Design review of a minibinder against Annandia thioredoxin

The target was thioredoxin from Annandia: MSKKNKNIINVENDNIDIILKKSNKLILLDFWASWCNPCKIQLSIIEEIYIEYYKKIEIYKINIDYNKNTVLKYNIKSIPTIFFFKCKKLLYKTNGIKNKKDLCNLINKFSEF

The starting binder was: MKFLKELLKLVNSPEFSKEEQKILKKLFKKYLKKIKDAKSFDLTMSKIFSLISEKGVNVLPIQREVNEPEFREELLEEIKSSGKKFAKLFN

Backbone model:
Amino acid sequence: MSKKNKNIINVENDNIDIILKKSNKLILLDFWASWCNPCKIQLSIIEEIYIEYYKKIEIYKINIDYNKNTVLKYNIKSIPTIFFFKCKKLLYKTNGIKNKKDLCNLINKFSEF
Amino acid sequence: MKFLKELLKLVNSPEFSKEEQKILKKLFKKYLKKIKDAKSFDLTMSKIFSLISEKGVNVLPIQREVNEPEFREELLEEIKSSGKKFAKLFN
């Protein structure tokens, strides 16, 4: 029997700040757009990671075309871009495609705080 | 070509020192020469734009442009067929 698939939530209408306010878990934000081919590569990596790490981390996708105020607030200048948050604090920002090994190392580091 | 001129304009931005501009031009010339297919194109463009945006340069408009399907396909084929043309623009 196949395991239940976990889908990564798309955040819309600039709602990420509400989510960040309510969560004490490690959060990965993936800023993307439907027209962004490199973002598709990053998303595939993030989906692999989520299968292994879903108990430790919350992951949200933020489409920059549907979250314009969030893009301005967080000063997003390129995509894909990844932010790590915990307890409403930005822990880390990285631009461009980040490989699975490096992201998993960051998740392990920030999960122990 | 229009893309390379736009890329050079971004690298020549005052956010970069003269030494940084020189290093980035040499590095991007090397990166562009390694592009062989659609995947390596996407990986390379992401790395190029990541480095430029780290200094606060907004690259979203050019990212949208180079991801436009017809433009992307034409650019990929031009890069594959003419490494020498890229070298001249970056010198």

None of these binders was made or assayed; all structures and outcomes are computed predictions.

The first mutant, p.Ser50Ala with p.Asn67Glu, came out ahead of the starting binder in the prediction and became the running best. In binder helix 3, Ala50 stayed against target Asn95 but gave up serine's hydrogen bond to its backbone. In helix 4, Glu67 still touched target Trp35 and Cys36 and hydrogen-bonded to Asn37, exchanging a bond to the Asn37 backbone for packing against that residue. Neither replacement could be credited separately.

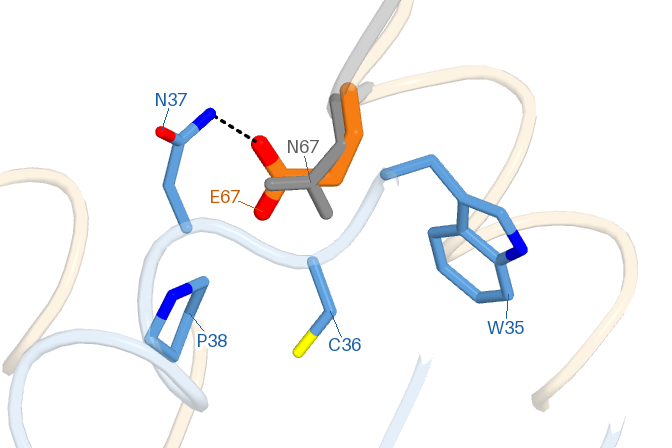
Binder p.Asn67Glu beside target Trp35, Cys36, Asn37 and Pro38, with the old side chain gray, the new one orange and target residues blue. Throughout, dashed lines are the polar contacts of just the one model drawn; a bond that most other predictions lack is treated as absent in the text.

With p.Ser53Lys and p.Glu54Lys, both in helix 3, predicted binding was greatly reduced. Binder Ser53 had rested against target Lys77 and hydrogen-bonded to Ser78; lysine touched both, and Asn95, without that bond. Binder position 54 lost its faint contact with Asn95, and Glu67 stopped packing against target Asn37. Added positive charge near Lys77 may have been unfavorable.

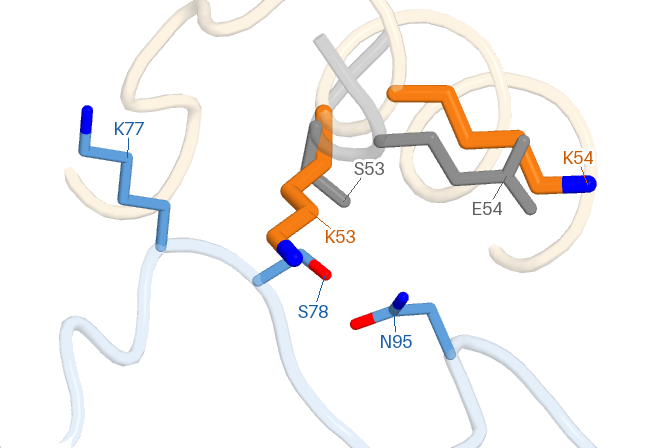
Binder p.Ser53Lys and p.Glu54Lys with target Lys77, Ser78 and Asn95.

Combining p.Glu54Tyr and p.Val57Ile left predicted binding essentially unchanged, and neither was kept. Before and after, binder position 54 only grazed target Asn95, as loop position 57 did target Lys77, which suggested tolerant sites at the rim. Binder Ser53 gained a hydrogen bond to Asn95, while Gln63 lost its packing against target Ile79.

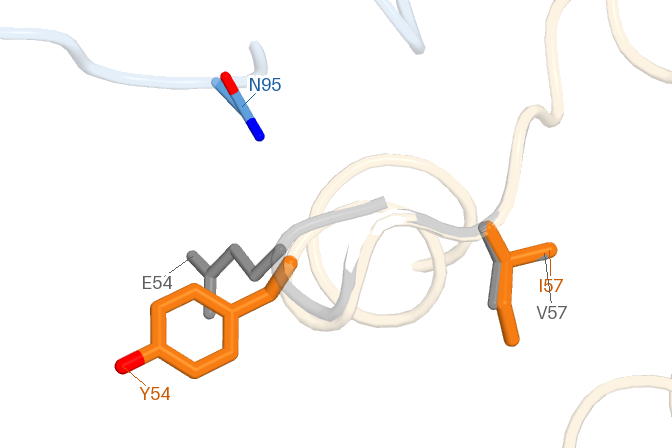
Binder p.Glu54Tyr and p.Val57Ile with target Asn95.

The single replacement p.Glu67His was inferior to the running best by the score. Histidine lay against target Trp35 and Pro38, but glutamate's contacts with Cys36 and Asn37 disappeared, including the hydrogen bond. Binder Leu43 also parted from target Ile97. Histidine can form hydrogen bonds, but its rigid ring apparently did not suit the geometry here.

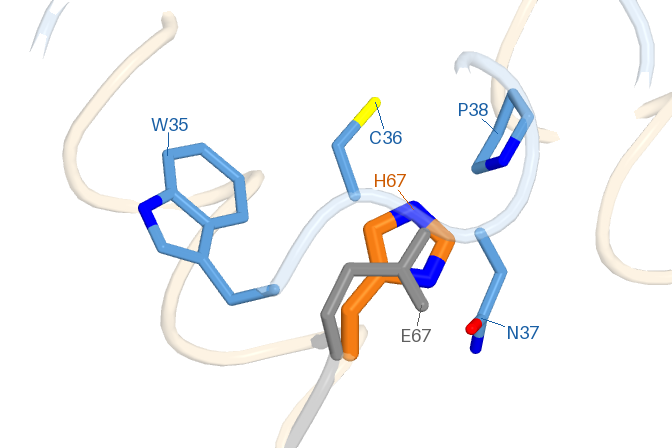
Binder p.Glu67His with target Trp35, Cys36, Asn37 and Pro38.

At the same position, p.Glu67Tyr came out behind in the prediction. Tyrosine covered target Trp35, Cys36 and Pro38 but made no bond to Asn37. Binder Asp42 and Leu43 also lost contact with target Asn37 and Ile97, respectively. As with histidine, a ring seemed a poor exchange for the polar link.

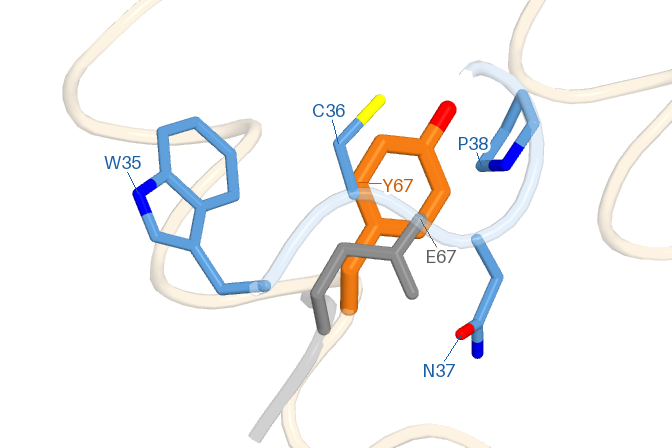
Binder p.Glu67Tyr beside target Trp35 through Pro38.

The mutant carrying p.Asn58Glu and p.Arg72Asn was far less likely to bind, by the model. Binder loop residue 58 remained against target Lys77, with no salt bridge despite its new negative charge. In helix 5, position 72 lost its marginal contact with target Asn37. Binder Glu67, though unaltered, lost its packing against target Trp35 and Cys36 and its hydrogen bond to Asn37. That indirect disruption may explain the drop, but could not be assigned to either replacement.

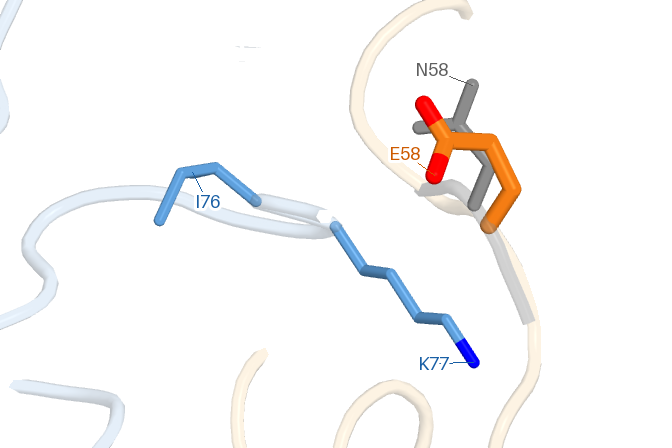
Binder p.Asn58Glu with target Ile76 and Lys77.

With p.Asp42Leu and p.Val57Glu, the modelled interface deteriorated sharply. Asp42, in binder helix 3, had met target Asn37, Pro38 and Ile41, whereas leucine reached only Asn37. Binder Leu43 and Ser46 both came away from target Ile97, breaking the hydrogen bond from Ser46 to its backbone. Binder residue 57 still only brushed target Lys77. New hydrogen bonds, from the binder's Gly56 backbone to Lys77 and from its Glu67 to the Asn37 backbone, did not compensate. The contacts pointed toward a poorly seated helix 3, although neither replacement was tested alone.

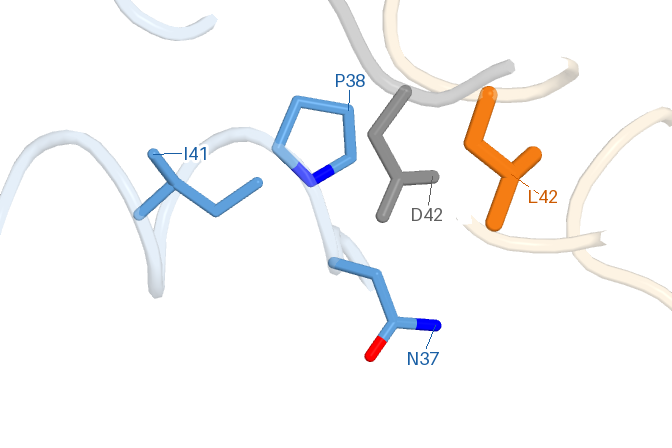
Binder p.Asp42Leu with target Asn37, Pro38 and Ile41.

On its own, p.Asn58Tyr reduced predicted binding. Tyrosine leaned on target Lys77 just as asparagine had, so the contacts did not explain the result. Asparagine readily adopts backbone angles that are awkward for most residues, and this binder loop may have benefited from that, a reading also compatible with the earlier glutamate mutant.

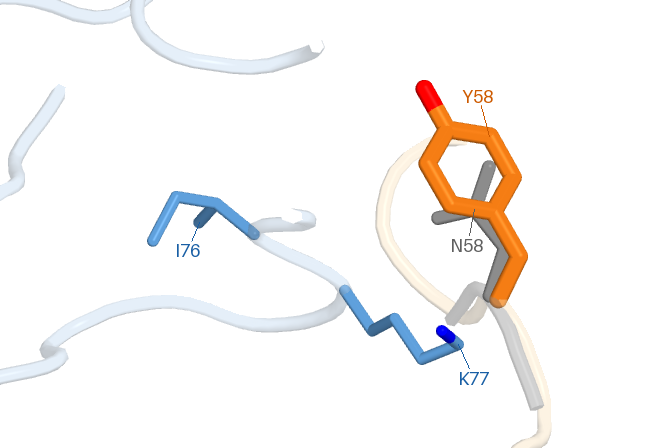
Binder p.Asn58Tyr with target Ile76 and Lys77.

The helix 4 pair p.Val59Ile and p.Leu60Ala finished far behind the running best in the prediction. Binder Leu60 had nestled among target Ile64, Lys77, Ser78 and Ile79, while alanine scarcely reached Lys77. Binder Ile59 still touched Ser78, but both replaced positions lost their backbone-to-backbone hydrogen bonds with Lys77. Further along the helix, Gln63 and Glu67 also shed some packing. Removing leucine from a partly hydrophobic patch was a plausible cause, though the isoleucine may have contributed.

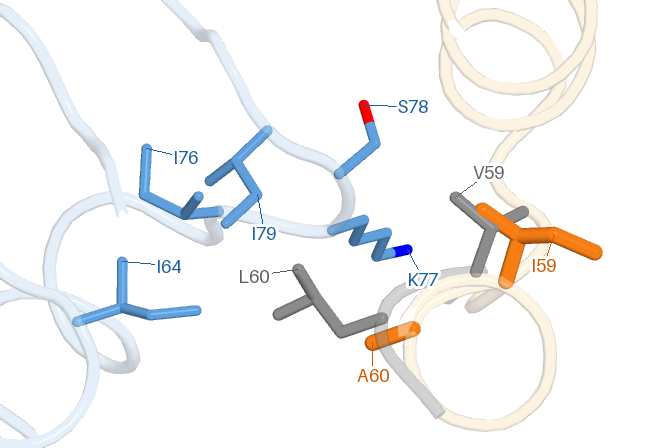
Binder p.Leu60Ala and p.Val59Ile with target Ile64 and Ile76 through Ile79.

Next, p.Leu60Gln with p.Glu67Phe proved inferior by the score. Binder Gln60 preserved the backbone pairing and contact with target Lys77 and added a hydrogen bond to the Ile76 backbone, but lacked leucine's packing against Ile64, Ser78 and Ile79. Binder Phe67 sat against target Trp35 and Pro38, losing Cys36 and Asn37. Either the polar side chain at 60 or the nonpolar one at 67 could have been responsible.

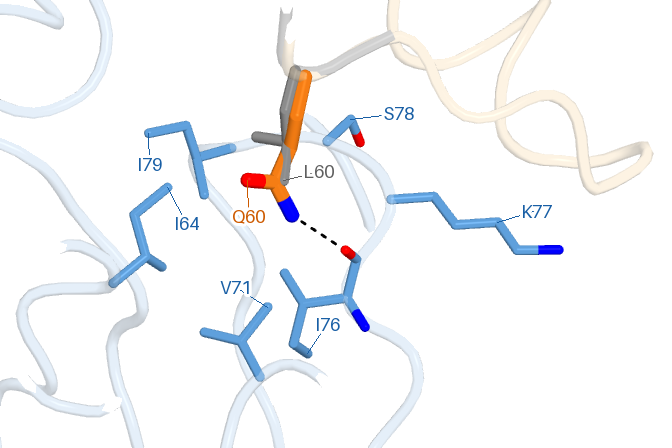
Binder p.Leu60Gln with target Ile64, Val71 and Ile76 through Ile79.

The replacement p.Glu67Leu made the design less likely to bind, by the model. Leucine contacted target Trp35, Cys36 and Pro38, but its side chain could not hydrogen-bond to Asn37. An aliphatic residue had now fared like the rings, suggesting that the shared problem was the missing interaction with Asn37.

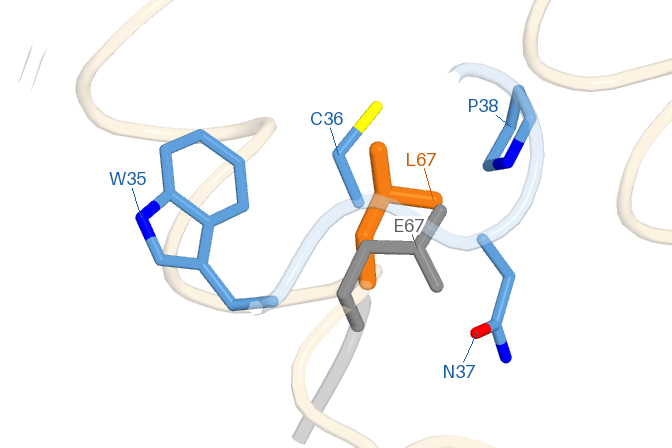
Binder p.Glu67Leu with target Trp35, Cys36, Asn37 and Pro38.

When p.Leu43Glu and p.Ala50Thr were introduced into helix 3, the modelled interface deteriorated. Binder Leu43 had lain against target Ile41 and Ile97, whereas glutamate found no lasting contact, consistent with a charge being ill suited to those hydrocarbon side chains. Binder Asp42 lost its packing against target Asn37 and Pro38, and binder Ser46 its bond to the Ile97 backbone. Thr50 touched target Asn95 as alanine had, making position 43 the likelier, though unproven, cause.

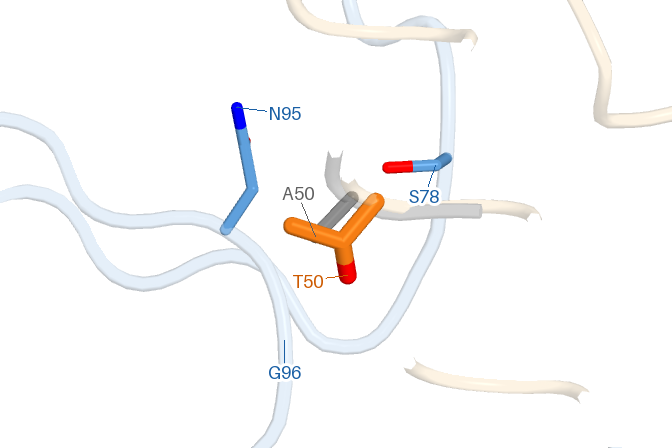
Binder p.Ala50Thr with target Ser78, Asn95 and Gly96.

With p.Ile62Leu, predicted binding improved, and this mutant became the running best, retaining Ala50 and Glu67. Neither residue at this helix 4 position made steady contact with the target, so the contacts offered no explanation. Leucine favors helices more than isoleucine does and might have steadied the segment bearing binder Leu60 and Gln63.

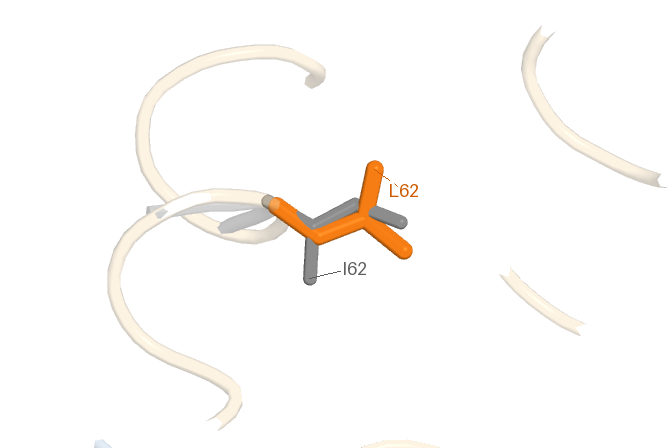
Binder p.Ile62Leu, with no target residue near enough to draw.

The mutant p.Ser53Ala came out about level with the new running best in the prediction and was not adopted. Alanine maintained contact with target Lys77 but lacked the hydroxyl that had bonded to target Ser78. That bond therefore seemed dispensable, and its loss was unlikely to account for the earlier double-lysine result.

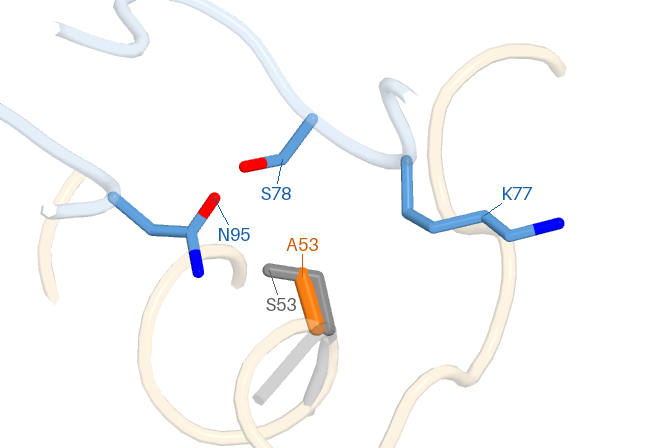
Binder p.Ser53Ala with target Lys77, Ser78 and Asn95.

Together, p.Leu32Ile and p.Leu89Ile made no appreciable difference by the score, and the running best stood. These positions, in binder helices 2 and 5, had no persistent contact with the target before or after. Both exchanges conserved size and hydrophobicity, which the fold apparently accommodated.

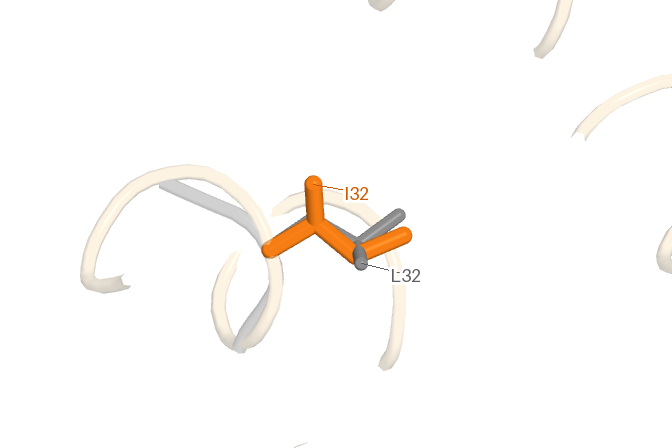
Binder p.Leu32Ile, with no target residue within drawing distance.

Pairing p.Leu32Ile with p.Ser53Ala gave a design about as likely to bind as the running best, by the model, and it was not carried forward. Binder Ile32 remained off the interface, and Ala53 again touched target Lys77 without bonding to Ser78, in keeping with their earlier behavior.

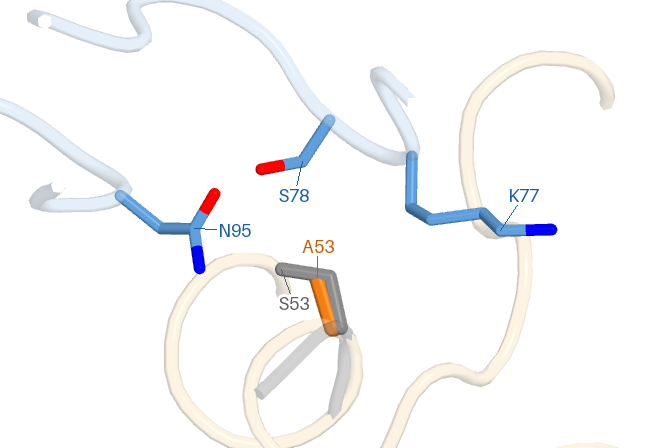
Binder p.Ser53Ala beside target Lys77, Ser78 and Asn95.

The best design overall carried p.Ser50Ala, p.Ile62Leu and p.Asn67Glu, and came out ahead of the start with a confidently predicted interface: MKFLKELLKLVNSPEFSKEEQKILKKLFKKYLKKIKDAKSFDLTMSKIFALISEKGVNVLPLQREVEEPEFREELLEEIKSSGKKFAKLFN

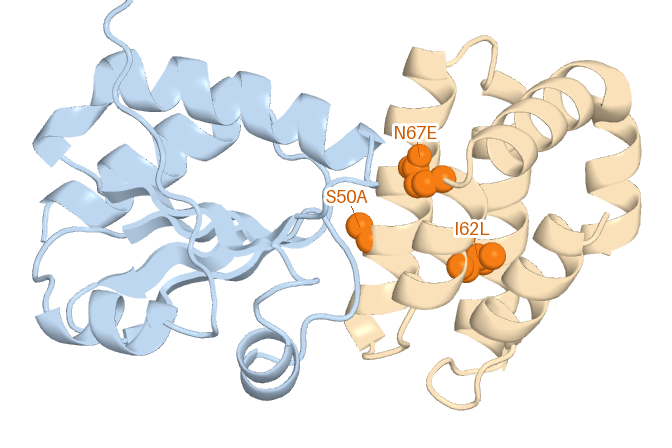
The whole final complex, with the target pale blue, the binder pale orange, and binder Ala50, Leu62 and Glu67 side chains as orange spheres.

The predictions favored an interface carried by binder helices 3 and 4. In helix 4, they preferred a sizeable hydrophobic side chain, Leu60, against target Ile64 and Ile79, with the backbones of binder Val59 and Leu60 paired to target Lys77. Position 67 did best with a polar residue that hydrogen-bonded to target Asn37, glutamate being retained, and position 62 with leucine rather than isoleucine. Binder Gln63 and Arg64 both lay against target Trp35, the former bonding to the target's Ile79 backbone and the latter forming a salt bridge with its Asp65, but neither was varied.

In helix 3, the favored arrangement placed binder Asp42 against target Asn37 and Pro38, hydrophobic Leu43 against target Ile41, the unvaried Ser46 bonded to the target's Ile97 backbone, and small Ala50 against target Asn95. Serine or alanine served at 53. The predictions disfavored rings or leucine at 67 and tyrosine in place of Asn58. On the less certain evidence of paired replacements, they also argued against alanine or glutamine at 60, leucine at 42, glutamate at 43, lysines at 53 and 54, and Glu58 combined with Asn72.